Q: The target is an acyl-CoA thioester hydrolase: MTSTAIPHSFPIGIDPADIDFMGHVNNASYLKWVQAAVISHWQRLAPADAVASHLWVALKHEITYRKPAFLDDEVIATVLLEKVQGARAFYETIIRRGEDVLAEVRSSWCCLDAETLRPARLTDSVIEHFYPPRD

The starting binder is a nanobody: EVQLVESGGGVVQPGGSLRLSCAASGFTISNQEMYWYRQAAGIERELIASIGGGNAIFYVDSVKGRFTISRDNSENTMYLQMNSLRAEDTGLYYCAATLFTGGGGFDFYWGQGTLVTVSS

Structure prediction before any mutation:
């Protein structure tokens, strides 16, 4: 059995260019936020040598839009690693404005060796960085 | 020295409420990512709620609408208000925090845990 992974929250910078003619953030911008948040989560928790030696390719994002976002909103993404299967990692990302959920996202990613560009299985020692230490 | 000390656990009947506290020392909680985990008998600790920078709050589905995480920066204390308690909420409740070391690493700290028992 494994503990739940450590969640991390990342503030989202809303660019005026993200705002469409209706005065709302364009739905495509949520994808940019999700990808930045997931990569930042990896960079924040993984060992520096793992970050230097691995690349990530997004395979799928499933995004459910709940409420619109606006230029002056303080938007935060909370990222949770759901599981790792070989070279694949599965993430949940919740995009919020305060207590309001703006979008819910499930994503899958493939980890690549930075030199060969082939899928690379993450070692258990790297994966452990994403979970609370055992007693 | 970083310490996290939980309090407020106890025995309560189904439908009841409890408020847990996590007093932090050795660091300032105001911008840190902090968490509540719980451990029922025979399973691993599970995340139930988190509060991060900018007061970003996350709940797992099983506690949404019943539990409220908050913090009081002036008391350096995080809270978990638990309402509408159910038997399946019984377990040992831990607070936790992630403190980044600046060199690209981090330290994770556990509290000692406080026991919550929900029984008729």
């Amino acid at each position: 059995m494994t503990s739940t992974a450590i969640p991390h929250s990342f503030p989202i910078g809303i660019d005026p260019a993200d705002i469409d003619f209706m005065g709302h953030v364009n739905n495509a911008s949520y994808l940019k936020w999700v990808q930045a948040a997931v990569i930042s989560h990896w960079q924040r928790l993984a060992p520096a040598d793992a970050v230097a030696s691995h690349l990530w390719v997004a395979l799928k994002h499933e995004i459910t839009y709940r409420k619109p976002a606006f230029l002056d909103d303080e938007v935060i993404a909370t990222v949770l690693l759901e599981k790792v299967q070989g070279a694949r990692a599965f993430y949940e990302t919740i995009i919020r404005r305060g207590e309001d959920v703006l979008a819910e996202v499930r994503s899958s990613w493939c980890c690549l060796d930075a030199e060969t560009l082939r899928p690379a299985r993450l070692t258990d020692s790297v994966i452990e960085h994403f979970y609370p230490p055992r007693d | 020295e970083v310490q996290l000390v939980e309090s407020g656990g106890g025995v309560v009947q189904p439908g009841g409420s409890l408020r847990l506290s996590c007093a932090a020392s050795g660091f300032t909680i105001s911008n840190q990512e902090m968490y509540w985990y719980r451990q029922a008998a025979g399973i691993e600790r599970e995340l139930i709620a988190s509060i991060g920078g900018g007061n970003a709050i996350f709940y797992v589905d099983s506690v949404k609408g019943r539990f409220t995480i908050s913090r009081d920066n002036s008391e350096n204390t995080m809270y978990l208000q638990m309402n509408s308690l159910r038997a399946e909420d019984t377990g040992l409740y831990y607070c936790a925090a992630t403190l980044f070391t600046g060199g690209g690493g981090f330290d994770f700290y556990w509290g000692q845990g406080t026991l919550v028992t929900v029984s008729s």

Where do they meet?

A: Binder Tyr35 and Leu47 lie against the target's N-terminal loop, and binder Glu33 meets target His8, Ser9 and Arg44. CDR2 rests on target strand residues Ile76, Thr78, Ile94 and Arg96. CDR3 reaches the target helix carrying Arg44 and Leu45, while binder Phe108 and Trp110 meet target Pro132 and Pro133. Numbering is sequential along each chain, with no antibody scheme. All structures and outcomes here are predictions, and experiments might show something different.

Q: What does the first trial, Phe58Leu+Phe106Tyr, do to the binder?

A: Phe58 in CDR2 lies against target Thr78 and Ile94, and Phe106 in CDR3 against target Ile6 and Leu45. The pair is predicted to stabilize the complex and becomes the template, the best design so far, on which edits are made. Leu58 retains target Thr78, while Tyr106 keeps its packing and hydrogen-bonds to the backbone of target His129. The added hydroxyl may help, but neither edit is tested alone.

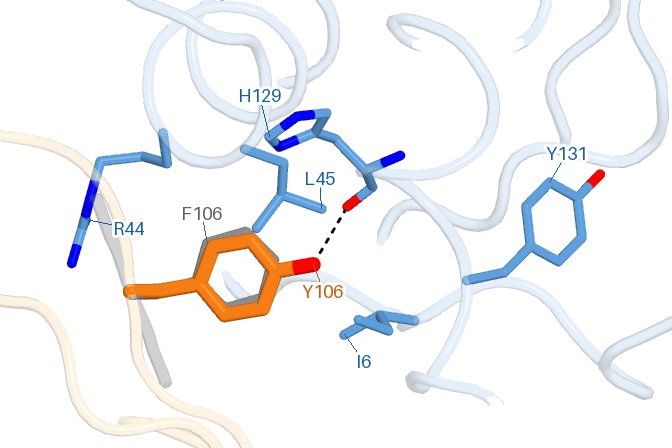
Phe106Tyr, with the old side chain gray, the new one orange, and target Ile6, Arg44, Leu45, His129 and Tyr131 blue. The close-ups each come from a single predicted structure, whose polar contacts are dashed; the discussion ignores those that don't recur across predictions.

Q: What about Ile57Glu?

A: Ile57 in CDR2 hydrogen-bonds through its backbone to target Arg96. The variant ranks about level with the template, which stays. Glu57 only grazes that arginine, so the opposite charges apparently make no useful pair.

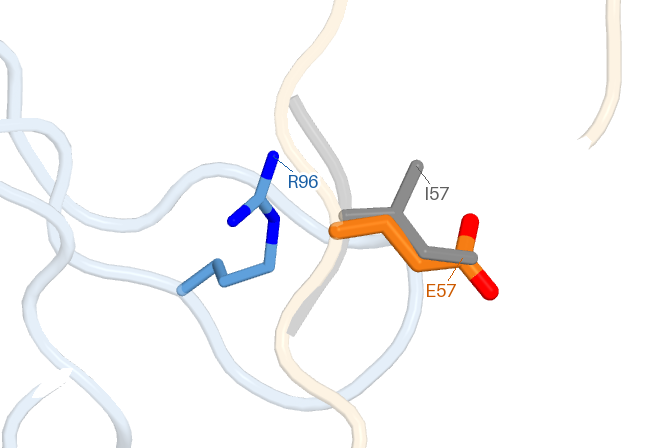
Ile57Glu beside target Arg96.

Q: And Gly53Leu?

A: Gly53 in CDR2 makes only faint contact with target Ser9 and Ile76. This variant is predicted to bind more tightly and becomes the template. Leu53 settles against target Pro11 and Ile76, and binder Ser50 gains contact with target Pro7. Leucine probably covers a nonpolar patch that glycine leaves open.

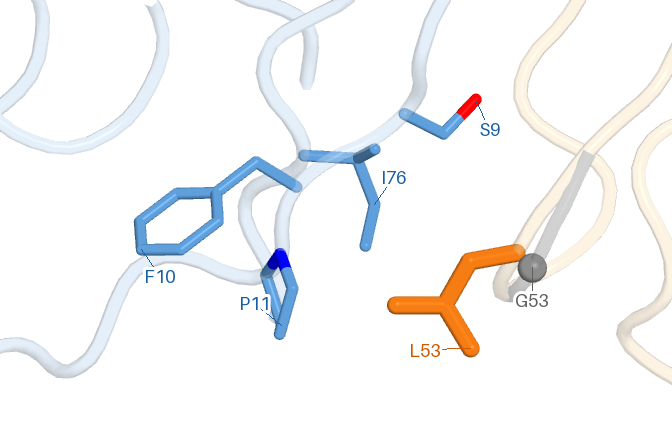
Gly53Leu among target Ser9, Phe10, Pro11 and Ile76.

Q: How does Glu33Val fare?

A: Glu33 in CDR1 rests against target His8 and Ser9, hydrogen-bonding to the serine's backbone and side chain. The edit ranks far worse and is dropped. No reliable placement emerges for the variant, but valine's side chain cannot make those hydrogen bonds, a likely cause.

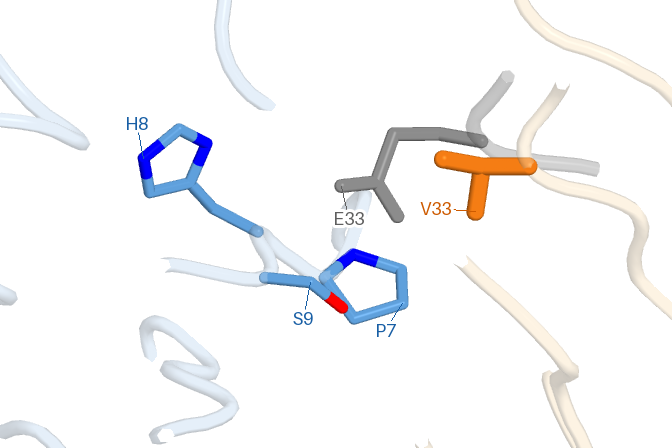
Glu33Val near target Pro7, His8 and Ser9.

Q: And Glu33Asp?

A: Starting from the same glutamate contacts with target His8 and Ser9, the modelled interaction gets stronger, and the edit joins the template. Asp33 keeps both bonds to the serine and adds one to target His8, while the backbone of binder Leu53 now bonds to target Ser9. The shorter side chain may seat the carboxylate more snugly against this strand.

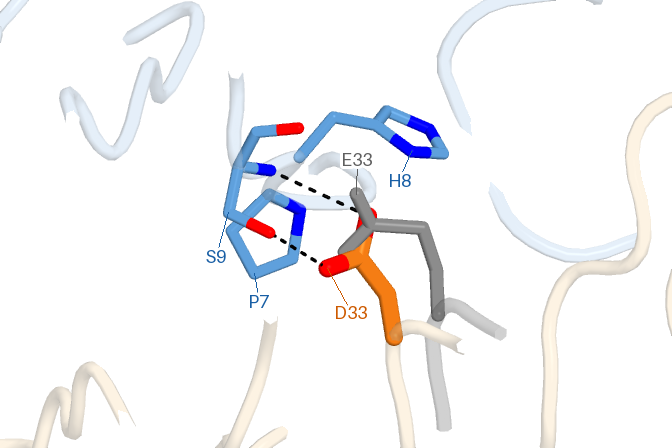
Glu33Asp near target Pro7, His8 and Ser9.

Q: What happens with Gly52Tyr?

A: Gly52 in CDR2 just brushes target Ser9. The variant scores far below the template and is set aside. Its binding position is too uncertain to give contacts. Perhaps an aromatic ring has no room here, or the loop needs glycine's flexibility.

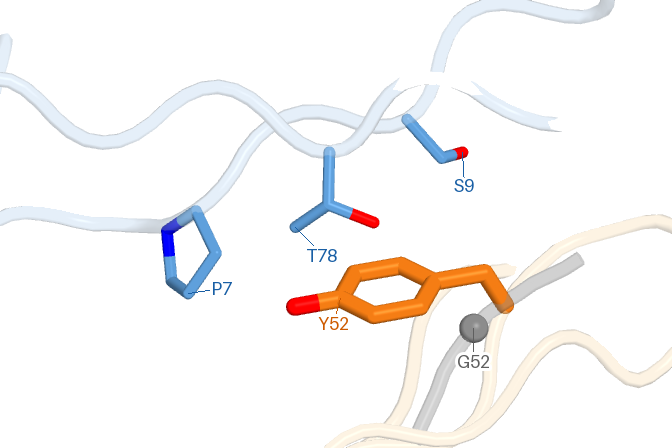
Gly52Tyr with target Pro7, Ser9 and Thr78.

Q: What does Tyr35Val do?

A: Tyr35 in CDR1 covers target Ile6 and Pro7 and hydrogen-bonds to the proline's backbone. Predicted binding hardly changes, and the template keeps tyrosine. Val35 touches only the proline, and binder Leu47 loses its packing against target Thr4. However, binder Tyr37 bonds to the backbone of target Ala5, and binder Leu58 and Thr98 reach target Leu80 and Ile6, respectively. These gains may offset the losses.

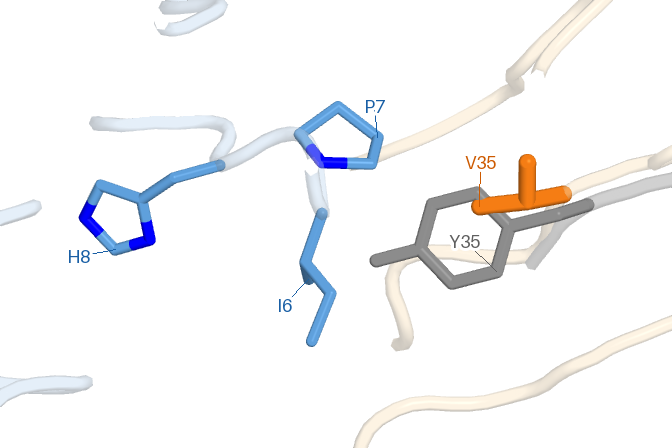
Tyr35Val beside target Ile6, Pro7 and His8.

Q: And Ser30Lys+Asn31Ser?

A: Neither CDR1 residue has a lasting contact with the target. The pair ranks about the same and is not kept. The replacements make no steady contact either, which probably explains why they matter so little.

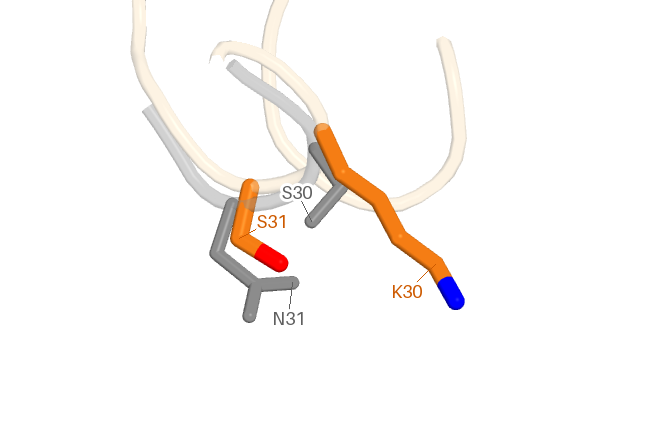
Ser30Lys+Asn31Ser, with no target residue close enough to draw.

Q: How about Ile57Leu?

A: Ile57 has its backbone bond to target Arg96. The modelled interaction is about as strong as before, so the template stands. Leu57 preserves the bond, as expected for a contact made by the main chain, and binder Tyr106 adds packing against target His129 without evident benefit.

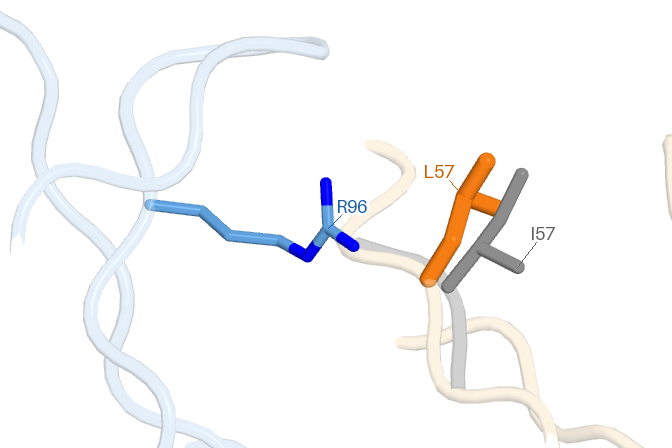
Ile57Leu beside target Arg96.

Q: What comes of Ile57Thr+Phe100Thr+Tyr106Phe?

A: Ile57 bonds to target Arg96, and Phe100 in CDR3 lies against target His8, Arg44 and Leu45. Tyr106 contacts target Ile6 and Leu45 and bonds to target His129. Together the edits rank better, and all three enter the template. Thr57 only skims target Arg96, and Thr100 has no steady partner. Phe106 loses the hydrogen bond but takes over target His8 and Arg44 alongside Leu45, and binder Asp33 gains packing against target Ser9. One ring may fit this patch better than two, though no single edit can be credited.

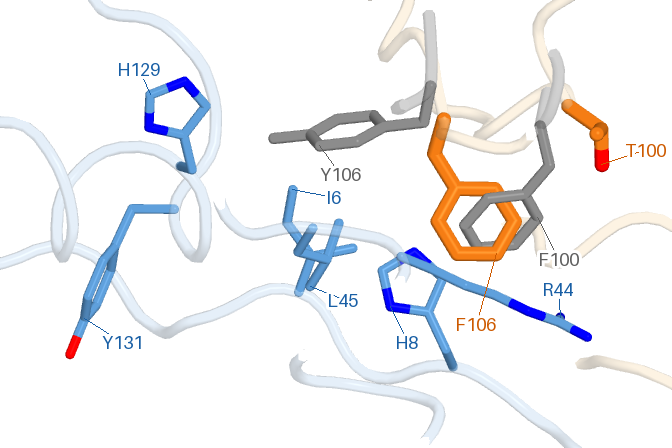
Tyr106Phe+Phe100Thr with target Ile6, His8, Arg44, Leu45 and His129.

Q: What about Asp33Leu?

A: Asp33 sits against target His8 and Ser9 and hydrogen-bonds to the serine. The edit is predicted to destabilize the complex greatly and is discarded. The binder adopts another pose, with Leu33 against target Phe10, Ala36 and Ile39. Leucine resembles aspartate in shape but is nonpolar, suggesting that the original arrangement depends on the polar bonds.

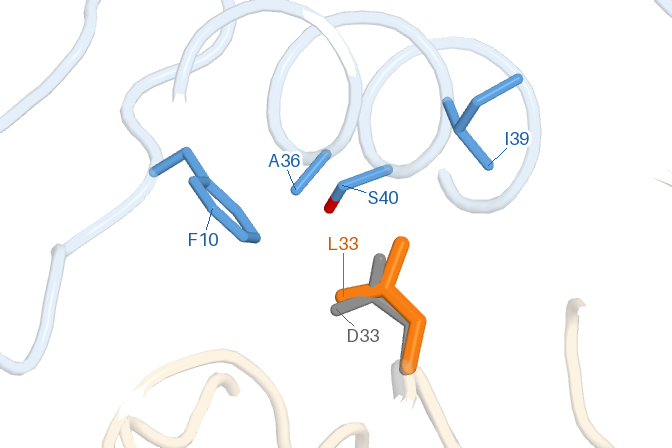
Asp33Leu near target Phe10, Ala36, Ile39 and Ser40, with the template laid onto the variant's pose.

Q: And Thr98Glu?

A: Thr98 in CDR3 touches target His8. The variant scores about level, so threonine stays. Glu98 keeps that contact, hydrogen-bonds to the histidine and forms a salt bridge with target Arg44. Binder Asp33 also pairs with that arginine, and binder Leu47 reaches target Leu80. Yet Asp33 loses packing against target Ser9, as does binder Phe106 against target His8. Those losses, and the cost of stripping water from a charge, may cancel the gains.

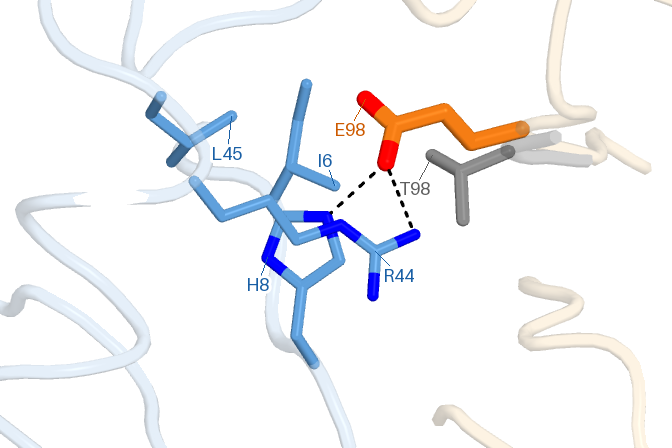
Thr98Glu among target Ile6, His8, Arg44 and Leu45.

Q: How does Asp33Leu+Gly52Tyr+Gly105Tyr compare?

A: Asp33 holds target His8 and Ser9, Gly52 grazes that serine, and Gly105 in CDR3 grazes target Arg44. The variant is predicted to bind far more weakly and is dropped. It docks differently, with Leu33 on target Ala36 and Ile39, Tyr52 on target Phe10, Pro11 and Ser40, and Tyr105 on target Leu55, Val57 and Leu112. The first two edits each rank far worse alone, so they probably suffice to explain this.

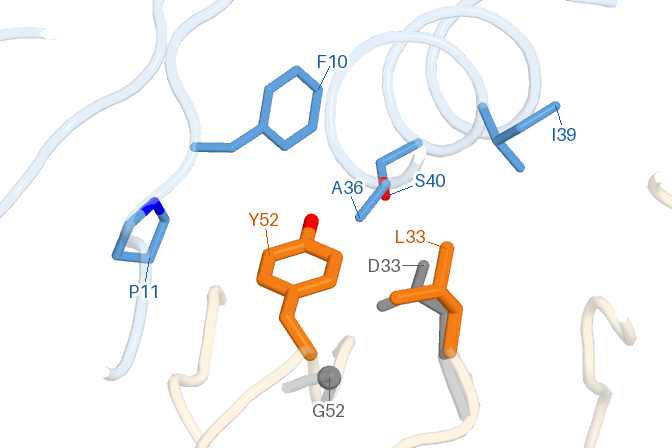
Asp33Leu+Gly52Tyr near target Phe10, Pro11, Ala36, Ile39 and Ser40, with the template laid onto the variant's pose.

Q: What does Asp33Lys do?

A: It replaces the carboxylate that meets target His8 and Ser9. The modelled interaction gets much weaker, and aspartate stays. No dependable pose is found. Lysine's long, positive side chain cannot accept the serine's hydrogen bonds and may also be repelled by target Arg44.

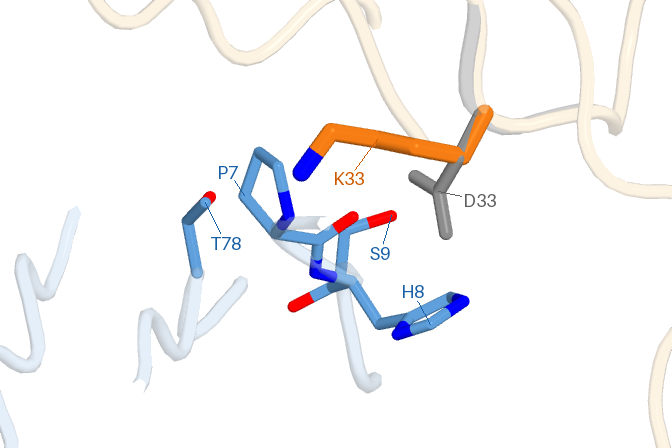
Asp33Lys laid onto the template's pose, near target Pro7, His8, Ser9 and Thr78.

Q: And Leu53Asn+Ala56Tyr+Gly104Asp?

A: Leu53 spans target Ser9, Phe10, Pro11 and Ile76. Ala56 in CDR2 also touches that isoleucine, and Gly104 in CDR3 brushes target Arg44. The combination ranks far worse, leaving the template unchanged. Asn53 keeps target Ile76 and its backbone bond to target Ser9, adding another to target Arg96, but loses its other packing. Tyr56 shifts onto target Arg96, Asp104 scarcely reaches target Arg44, and binder Glu44 gains a salt bridge with target Arg134. Lost nonpolar packing is a plausible cause, though the edits' effects cannot be separated.

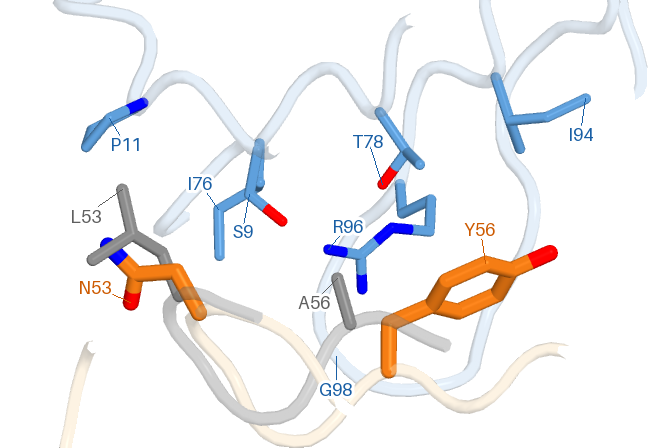
Leu53Asn+Ala56Tyr with target Ser9, Pro11, Ile76, Thr78, Ile94 and Arg96.

Q: What happens with Ser30Lys+Leu99Val+Phe106Tyr?

A: Ser30 in CDR1 and Leu99 in CDR3 lack steady target contacts, while Phe106 lies on target His8, Arg44 and Leu45. Predicted binding is essentially unchanged, and none of the edits is kept. Lys30 and Val99 remain unengaged. Tyr106 bonds to the backbone of target His129, but both it and binder Thr98 lose target His8, perhaps an even trade.

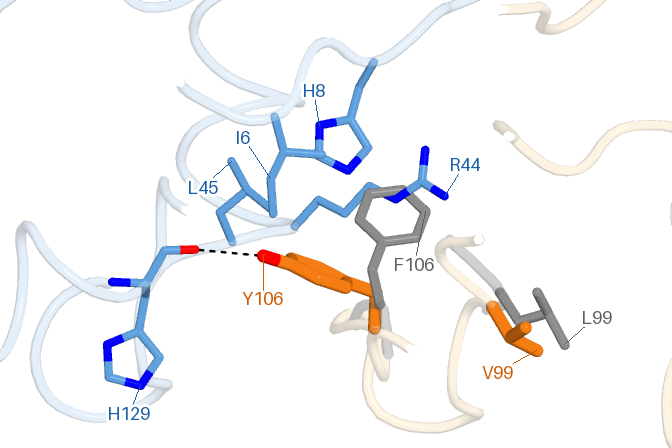
Phe106Tyr+Leu99Val with target Ile6, His8, Arg44, Leu45 and His129.

Q: How about Phe106Ile?

A: The phenylalanine covers target His8, Arg44 and Leu45. The variant ranks alongside the template, which stays. Ile106 reaches the same residues, and binder Asp33 gains a hydrogen bond to target His8. Nonpolar bulk seems sufficient here, even without a ring.

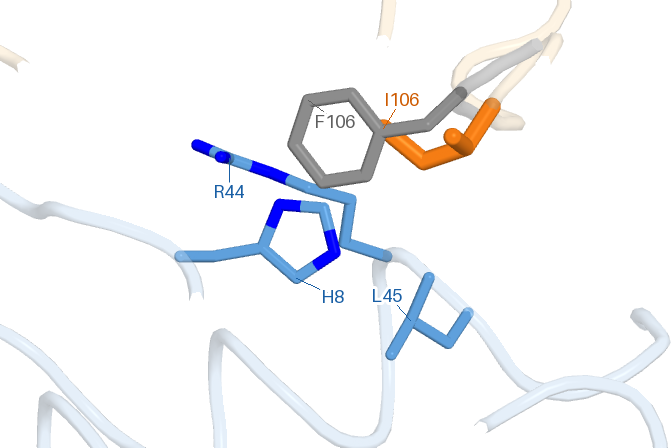
Phe106Ile against target His8, Arg44 and Leu45.

Q: And Ala56Asp?

A: Ala56 rests on target Ile76. This variant scores far below the template and is not kept. It has no trustworthy pose to inspect, but placing a charge against a nonpolar side chain is probably costly.

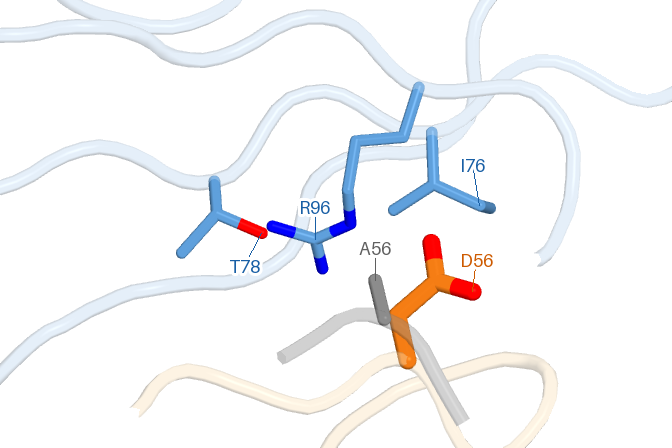
Ala56Asp near target Ile76, Thr78 and Arg96.

Q: Which design ranks best overall?

A: The template from the tenth trial ranks far better than the start and has a confidently predicted interface. It carries Glu33Asp+Gly53Leu+Ile57Thr+Phe58Leu+Phe100Thr, with position 106 back at phenylalanine.

Its sequence is: EVQLVESGGGVVQPGGSLRLSCAASGFTISNQDMYWYRQAAGIERELIASIGLGNATLYVDSVKGRFTISRDNSENTMYLQMNSLRAEDTGLYYCAATLTTGGGGFDFYWGQGTLVTVSS

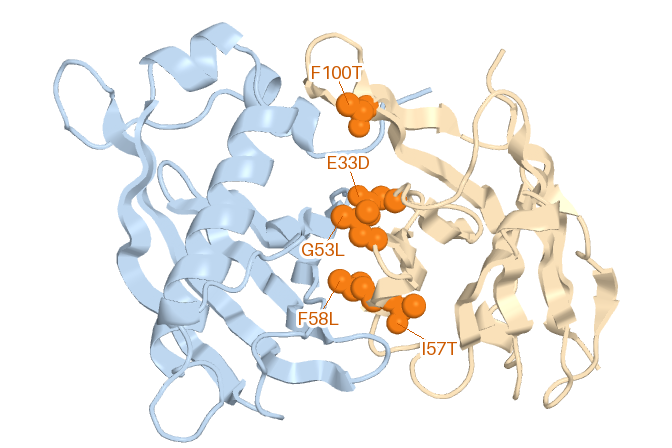
The whole final complex, with the target pale blue, the binder pale orange, and side chains that differ from the start as orange spheres.

Q: What does this target want from a binder?

A: The predictions favor a carboxylate at binder position 33, preferably aspartate, to hydrogen-bond with target Ser9, and leucine at 53 to cover target Pro11 and Ile76. Nearby, they favor keeping binder Gly52 and Ala56 small and uncharged. Binder position 106 suits a bulky, largely nonpolar side chain against target Arg44 and Leu45, with phenylalanine and isoleucine ranking alike.

Binder Tyr35 and Leu47 line the target's N-terminal loop, though valine is tolerated at 35, and binder Leu58 covers target Thr78, Leu80 and Ile94. Binder Tyr37, Phe108 and Trp110 gather around target Pro132 and Pro133, and binder Arg45 pairs with target Asp135, although no trial tests these C-terminal contacts.

The predictions argue against nonpolar or positive side chains at binder position 33, a large ring at 52 and a negative charge at 56. They show little preference among the residues tried at 30, 31 and 57, and little reward for extra polar bonds at 98 that come at the expense of packing.